Q: The target is a cold-shock protein from Candidatus Fukatsuia: MKGSVKWFDEKKGFGFITPGDGSHDALVCSADIVTDGFKILNEGQIVEYDVEEGAKGPVAKNVRST

The starting antibody Fv is: VH: QVQLVQSGAEVKKPGASVKVSCKASGYTGTAWSMHWVRQAPGQGLEWMGEILLGYDWTNYNEKFNTRVTMTRDTSTSTVYMELSSLRSEDTAVYYCVLRKLGNTDTAEDYWGQGTTVTVSS VL: DIQLTQSPSFLSASVGDRVTITCSASTSLKYLEWYQQKPGKAPKLLIYTISKLQSGVPSRFSGSGSGTEFTLTISSLQPEDFATYYCHQDQGLSWTFGQGTKLEIK

Co-folded model of the target and the binder:
């Protein structure tokens, strides 16, 4: 799926992605960010990810910049 | 400017519940977290948990996980912390703490005035 | 849980003294805060991200450290600095506070 980062907080190690298809925001944890650099995302950054259903809603996996 | 106004002092008996409110105003957007921190008389600061204001996502200190519930009312910009099965050691001042989420060069840290909860027989 | 241990627990000093309070963490931290609390009041944030001074805080306050060891320094102690000081970590999913350092003015 593709979406944009709504916010990500480096201190907390998580944030939320707004999906491009208008579905519910997905949680993204720093551990699930795939990058050669720092495991940080920025507000408005476009990402590609897989969706899994978590206990409190959708969770983003294999999150990478596009 | 951001203001946090908490509900007034409470006196409770053991086994009761207390629900403390925190009304937040003067902030914008949904990228905020409301934390709750308590302080027993003569003691240090103890984190109880948080609720995200843009989501009904909660994260509780395991010590309180079965007894604490945090909720929000978006229409009134109010967050509630409910602590059940009260004990005398729950006697404390309870603070709400508003924190900005996201990566920023500045800290946005706002504290309520505190709510005294006294639990006595 | 990340543990924070402050030293000393109690400190007595004179106006004009340079004082240093230390905070030791159970794991390496990139983010550490210092709070000042006066009796009957909510804590006030002094330092965030180890060394950044919060708006409105006097420049006699400074923070330093890296890894697991951090310090708060007051370069010239003033009478209004009588308070309890807490280190605080907000890295990860939970908050942890140090046990506090009570600073008394001689």
């Amino acid at each position: 799926m593709k979406g944009s980062v709504k916010w990500f907080d480096e201190k907390k190690g998580f944030g939320f992605i707004t999906p491009g298809d208008g579905s519910h925001d997905a949680l993204v944890c720093s551990a699930d960010i795939v990058t050669d650099g720092f495991k940080i995302l920025n507000e408005g950054q476009i990402v590609e990810y897989d969706v899994e259903e978590g206990a409190k809603g959708p969770v983003a996996k294999n999150v990478r910049s596009t | 400017q951001v203001q946090l106004v908490q509900s007034g002092a409470e006196v409770k008996k053991p086994g009761a519940s207390v629900k403390v409110s925190c009304k937040a105003s003067g902030y914008t957007g949904t990228a905020w977290s409301m934390h709750w921190v308590r302080q027993a008389p003569g003691q240090g600061l103890e984190w109880m948990g948080e609720i995200l204001l843009g989501y009904d996502w909660t994260n509780y200190n395991e010590k309180f996980n079965t007894r604490v519930t945090m909720t929000r009312d978006t229409s009134t910009s109010t967050v509630y912390m409910e602590l059940s099965s009260l004990r005398s050691e729950d006697t404390a001042v309870y603070y709400c703490v508003l924190r900005k989420l996201g990566n920023t060069d500045t800290a946005e840290d706002y504290w309520g005035q505190g709510t005294t909860v006294t639990v006595s027989s | 849980d990340i543990q924070l241990t402050q030293s000393p627990s109690f400190l007595s000093a004179s106006v004009g003294d340079r004082v240093t309070i230390t905070c030791s963490a159970s794991t390496s931290l990139k983010y550490l805060e210092w709070y000042q609390q006066k009796p009957g009041k909510a804590p006030k944030l002094l330092i965030y991200t180890i060394s950044k001074l919060q708006s409105g805080v006097p420049s006699r306050f400074s923070g330093s450290g890296s890894g697991t060891e951090f310090t708060l320094t007051i370069s010239s102690l003033q009478p209004e600095d009588f308070a309890t000081y807490y280190c605080h970590q907000d890295q990860g999913l939970s908050w942890t506070f140090g046990q506090g350092t009570k600073l008394e003015i001689k």

Where do they meet?

A: Every structure and outcome here is computed, not measured. With each chain numbered sequentially, the site combines the target's aromatic strand residues Trp7, Phe14 and Phe16 with a charged stretch, Asp9 to Lys12. Heavy-chain CDR-H2 covers the aromatics, while CDR-H3 and the light chain meet the charges.

Q: Should the first step, heavy-chain R99E and L101G with light-chain Q91E, bind worse than the start?

A: Yes, it is predicted to. Heavy-chain Glu99 replaces a like-charge encounter with target Lys11 by a salt bridge to Lys12. But heavy-chain Leu101 rests against target Trp7 and Lys12, whereas glycine only grazes Asp9. Light-chain residue 91 stays peripheral.

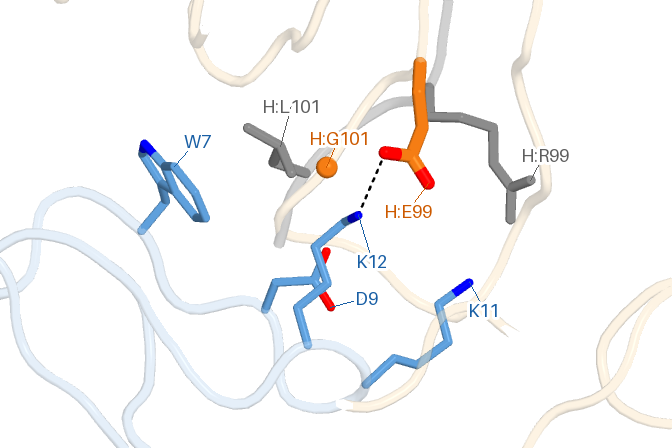
Heavy-chain L101G and R99E, old side chains gray and new orange, with target Trp7, Asp9, Lys11 and Lys12 in blue. In every panel, a dashed line is a polar contact in that particular model; a bond that most other predictions lack is treated as absent in the text.

Q: Which way does heavy-chain L101G alone shift affinity?

A: Downward, in the prediction. Leucine's packing disappears, and heavy-chain Tyr55 and Asn103 also lose contacts. Glycine probably leaves a gap and loosens CDR-H3.

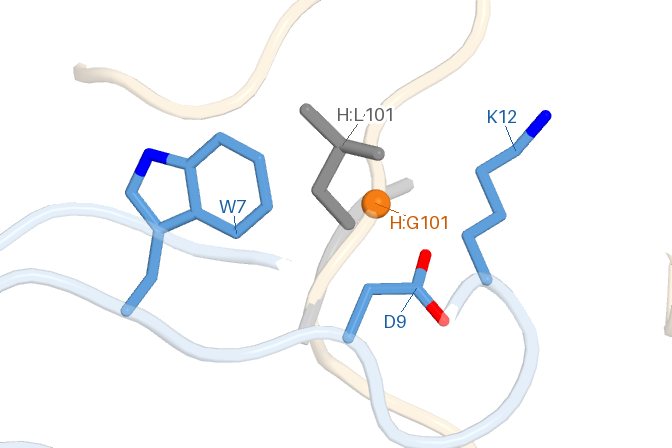
Heavy-chain L101G beside target Trp7, Asp9 and Lys12.

Q: How does heavy-chain L101G look with light-chain Q91E?

A: Poor; modelled binding deteriorates. Like the glutamine, light-chain Glu91 in CDR-L3 only brushes target Lys11, apparently too little to offset the missing leucine.

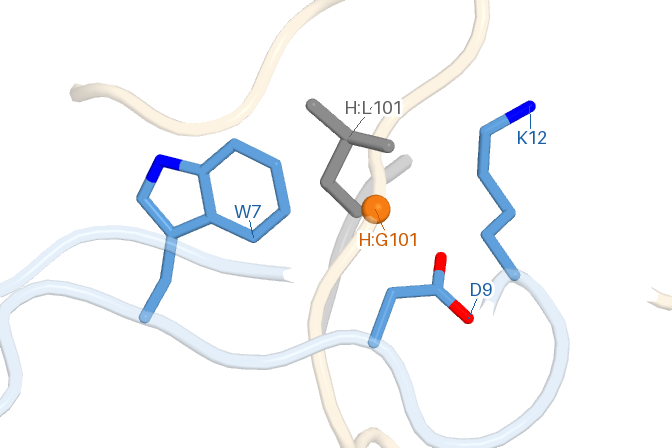
Heavy-chain L101G with target Trp7, Asp9 and Lys12.

Q: What consequence does pairing heavy-chain R99E and L101G have?

A: Predicted binding becomes weaker. The bridge to target Lys12 forms again, but better charge matching seems unable to replace leucine's nonpolar surface.

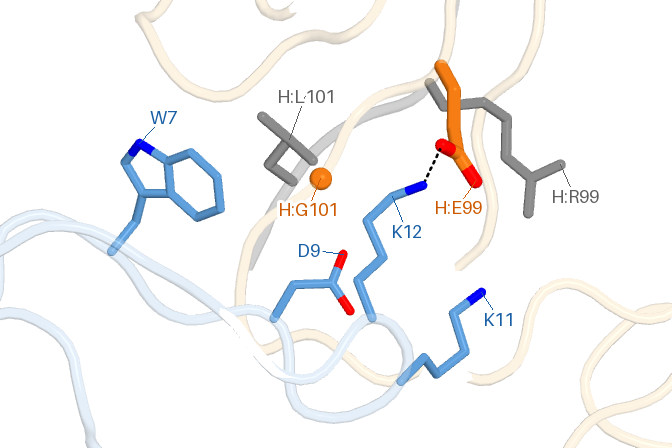
Heavy-chain L101G and R99E near target Trp7, Asp9, Lys11 and Lys12.

Q: Up, down or flat for light-chain Q91H and S94T?

A: Flat, as computed. Light-chain residue 91 still skims target Lys11, and residue 94 has no lasting contact either way. The start remains the running best.

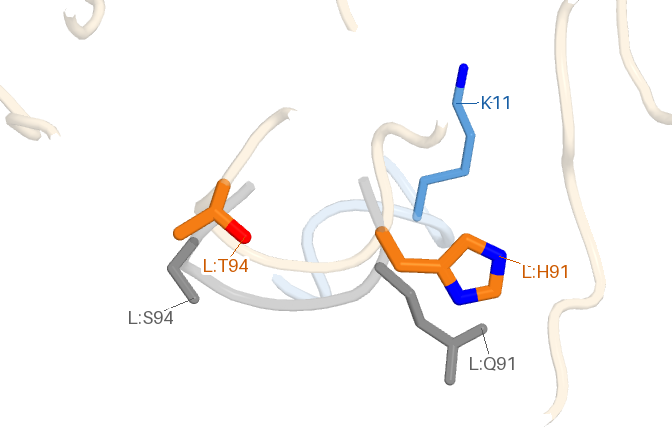
Light-chain Q91H and S94T with target Lys11.

Q: Does heavy-chain G54S with light-chain K30S and Q91E improve recognition?

A: Yes, predicted recognition improves, making this the running best. Heavy-chain residue 54 stays off the target, light-chain Ser30 gives up lysine's faint contact with target Glu10, and light-chain Glu91 stays marginal. A less positive surface near the target's lysines may help, but the contacts offer no clear explanation.

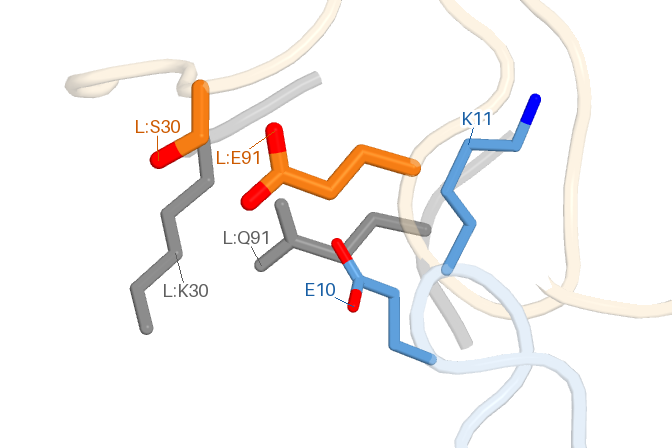
Light-chain Q91E and K30S with target Glu10 and Lys11.

Q: Should heavy-chain D56N with L101G bind better or worse than that running best?

A: Far worse, by prediction. Besides the loss of leucine's packing, heavy-chain residue 56 drops its slight contact with target Lys56, and heavy-chain Tyr55 loses its hydrogen bond to target Asp25.

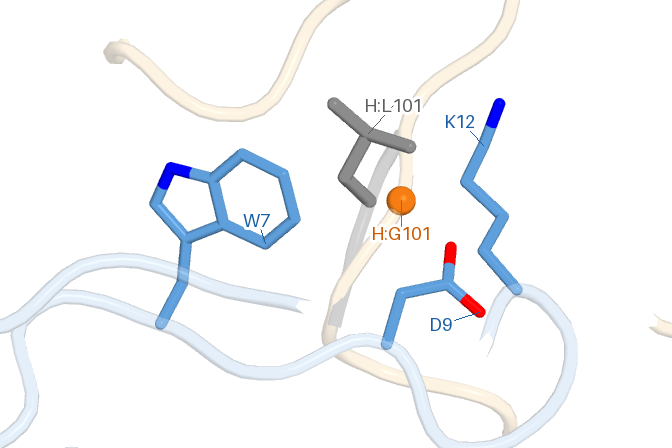
Heavy-chain L101G near target Trp7, Asp9 and Lys12.

Q: Which way does heavy-chain L101A move affinity?

A: Downward; computed affinity drops. Alanine still meets target Trp7 but no longer reaches Lys12, suggesting that size matters here as well as hydrophobicity.

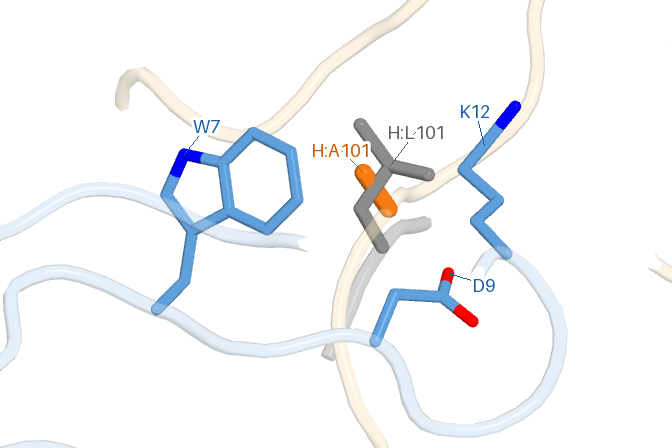
Heavy-chain L101A beside target Trp7, Asp9 and Lys12.

Q: How does heavy-chain G102I look?

A: Very poor; predicted binding falls sharply. This CDR-H3 glycine's backbone hydrogen bond to target Asp9 disappears, as does the bond from heavy-chain Asn103 to the backbone of target Glu10. A branched side chain probably prevents the close approach these bonds need.

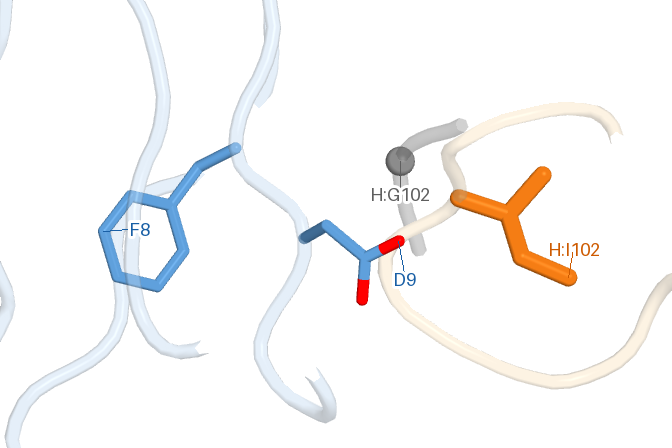
Heavy-chain G102I beside target Phe8 and Asp9.

Q: What follows from heavy-chain R99E with T104P?

A: Modelled binding becomes stronger, and both are kept. Heavy-chain Glu99 removes the likely repulsion from target Lys11 and pairs with Lys12, this time with heavy-chain Leu101 intact and also reaching target Asp9. Proline, like the threonine, makes no stable contact but may stiffen CDR-H3. Their contributions cannot be separated.

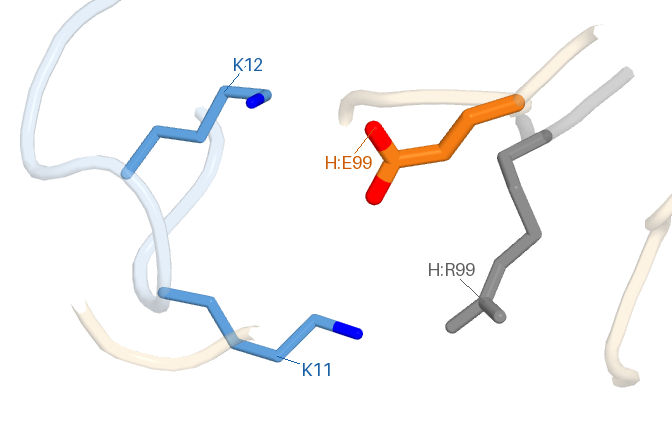
Heavy-chain R99E with target Lys11 and Lys12.

Q: Up, down or flat for heavy-chain Y55R?

A: Down, steeply, in the prediction. This CDR-H2 tyrosine lies against target Trp7, Phe16 and Asp25 and hydrogen-bonds to Asp25. Arginine keeps Phe16 but bonds to the aspartate's backbone, forming no salt bridge. A ring seems better suited to this aromatic patch.

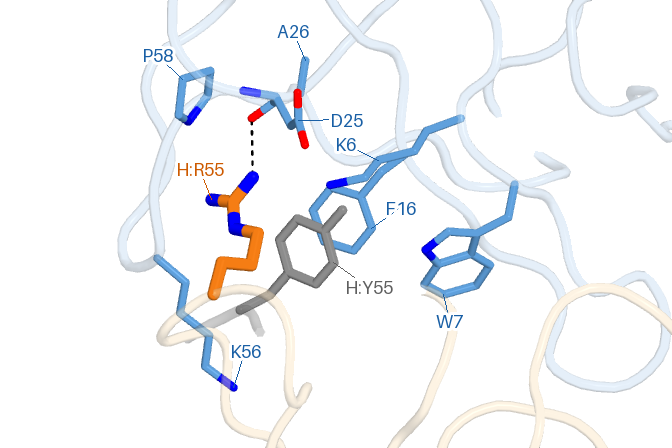
Heavy-chain Y55R among target residues including Trp7, Phe16 and Asp25.

Q: Do heavy-chain L101Y and D109V with light-chain S30K improve recognition?

A: No, computed recognition worsens greatly. Tyrosine keeps leucine's partners and adds target Phe14, light-chain Lys30 bridges to target Glu10, and heavy-chain residue 109 stays out of contact. Heavy-chain Thr30 and Asp56 lose contacts, so the bulkier ring may shift the fit, but no single substitution can be blamed.

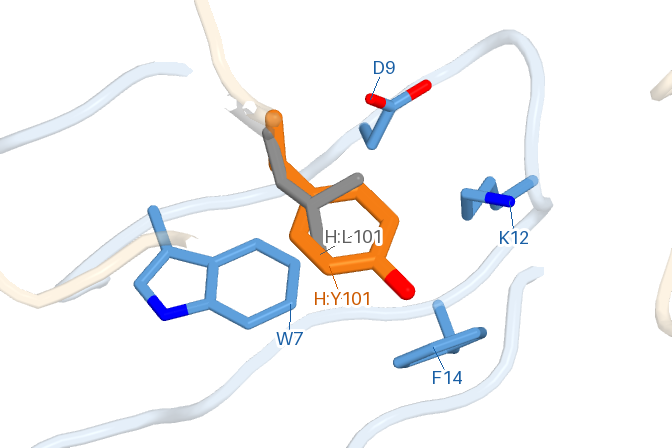
Heavy-chain L101Y with target Trp7, Asp9, Lys12 and Phe14.

Q: On the current running best, should heavy-chain D56N with L101G bind better or worse?

A: Far worse again, as modelled. Asparagine hardly reaches target Lys56, which aspartate packed against, and glycine abandons target Trp7 and Lys12. Heavy-chain Tyr55 again loses its bond to target Asp25.

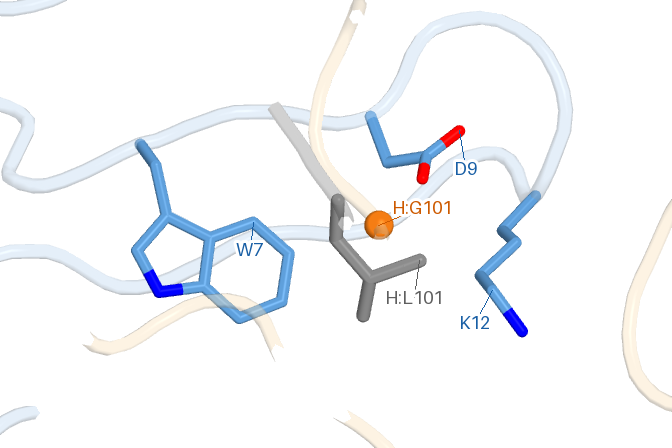
Heavy-chain L101G alongside target Trp7, Asp9 and Lys12.

Q: In which direction do heavy-chain L53I, W57M and D109V shift affinity?

A: Upward; predicted affinity rises, and all three carry forward. In CDR-H2, tryptophan leaned on target Phe14, whereas flexible methionine settles against Phe16 and Lys56. Heavy-chain residues 53 and 109 make no steady contact before or after, while heavy-chain Glu99 gains a bridge to target Lys11. The repacking may help, though this step does not isolate it.

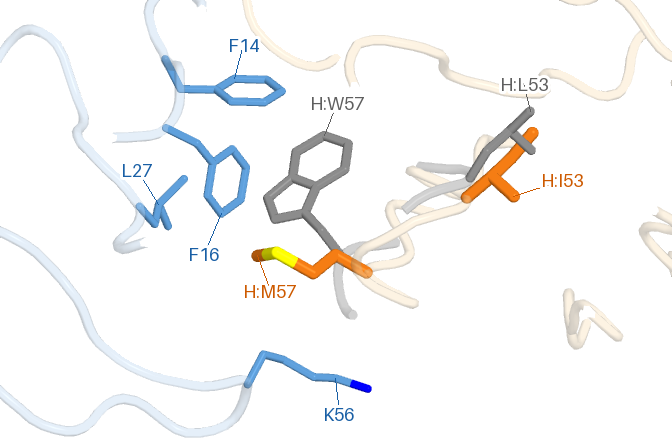
Heavy-chain W57M and L53I with target Phe14, Phe16, Leu27 and Lys56.

Q: How does light-chain Y31R look?

A: Promising: modelled binding improves, giving a new running best. In CDR-L1, arginine loses tyrosine's hydrogen bond to target Glu10 and puts positive charge beside Lys11, whose bridge to light-chain Asp90 disappears. These local changes do not explain the gain. Compensation may come from heavy-chain Glu50 regaining its bridge to target Lys12 and heavy-chain Asn103 bonding to target Glu10.

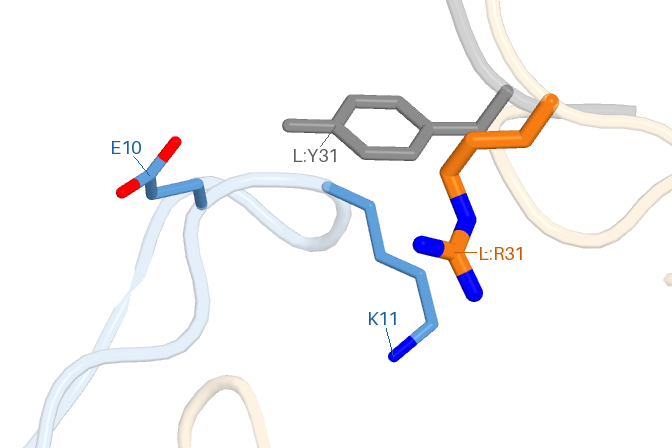
Light-chain Y31R beside target Glu10 and Lys11.

Q: What consequence does heavy-chain L101S have?

A: Predicted binding becomes much weaker. Serine still touches target Trp7, Asp9 and Lys12, even hydrogen-bonding to the lysine, but heavy-chain Asn103 loses its bonds to the target backbone. A small polar residue apparently supports the loop less well than leucine.

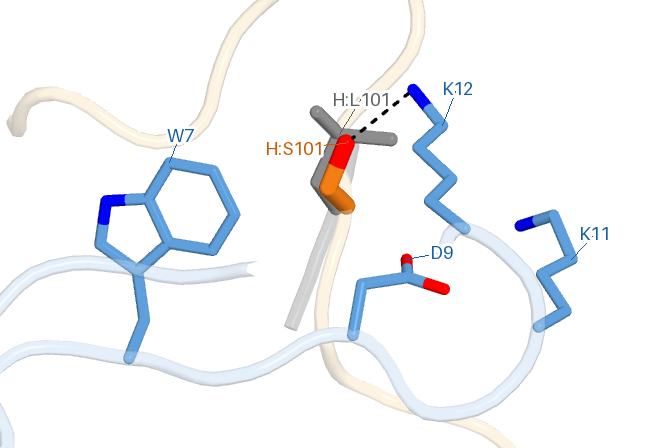
Heavy-chain L101S with target Trp7, Asp9, Lys11 and Lys12.

Q: Which design is best overall?

A: The one carrying heavy-chain L53I, G54S, W57M, R99E, T104P and D109V with light-chain K30S, Y31R and Q91E. It is predicted to bind far better than the start, with a confidently modelled interface: VH: QVQLVQSGAEVKKPGASVKVSCKASGYTGTAWSMHWVRQAPGQGLEWMGEILISYDMTNYNEKFNTRVTMTRDTSTSTVYMELSSLRSEDTAVYYCVLEKLGNPDTAEVYWGQGTTVTVSS VL: DIQLTQSPSFLSASVGDRVTITCSASTSLSRLEWYQQKPGKAPKLLIYTISKLQSGVPSRFSGSGSGTEFTLTISSLQPEDFATYYCHQDEGLSWTFGQGTKLEIK

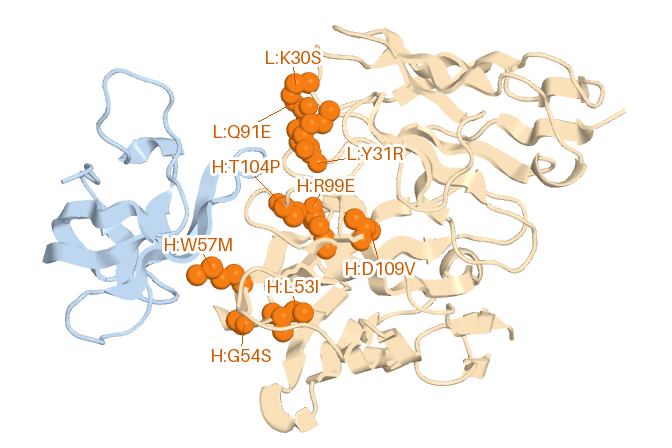
The final complex, with the target pale blue, the binder pale orange and side chains that differ from the start as orange spheres.

Q: What does this target want from a binder?

A: The predictions favor a medium-sized hydrophobic side chain, leucine, at heavy-chain position 101, against target Trp7 and Lys12. Beside it, heavy-chain Gly102 and Asn103 hydrogen-bond along target Phe8 to Glu10. Heavy-chain Leu52, Tyr55 and Met57 give the aromatic patch nonpolar cover, with the tyrosine also bonding to target Asp25, and acidic heavy-chain Glu50 and Glu99 match target Lys12 and Lys11. Light-chain Arg31 is favored too, for less clear reasons.

In the heavy chain, the predictions argue against small or polar residues at 101, and possibly bulky aromatics there, as well as isoleucine at 102 and arginine at 55. They favor adding charge pairs only while the central packing stays intact.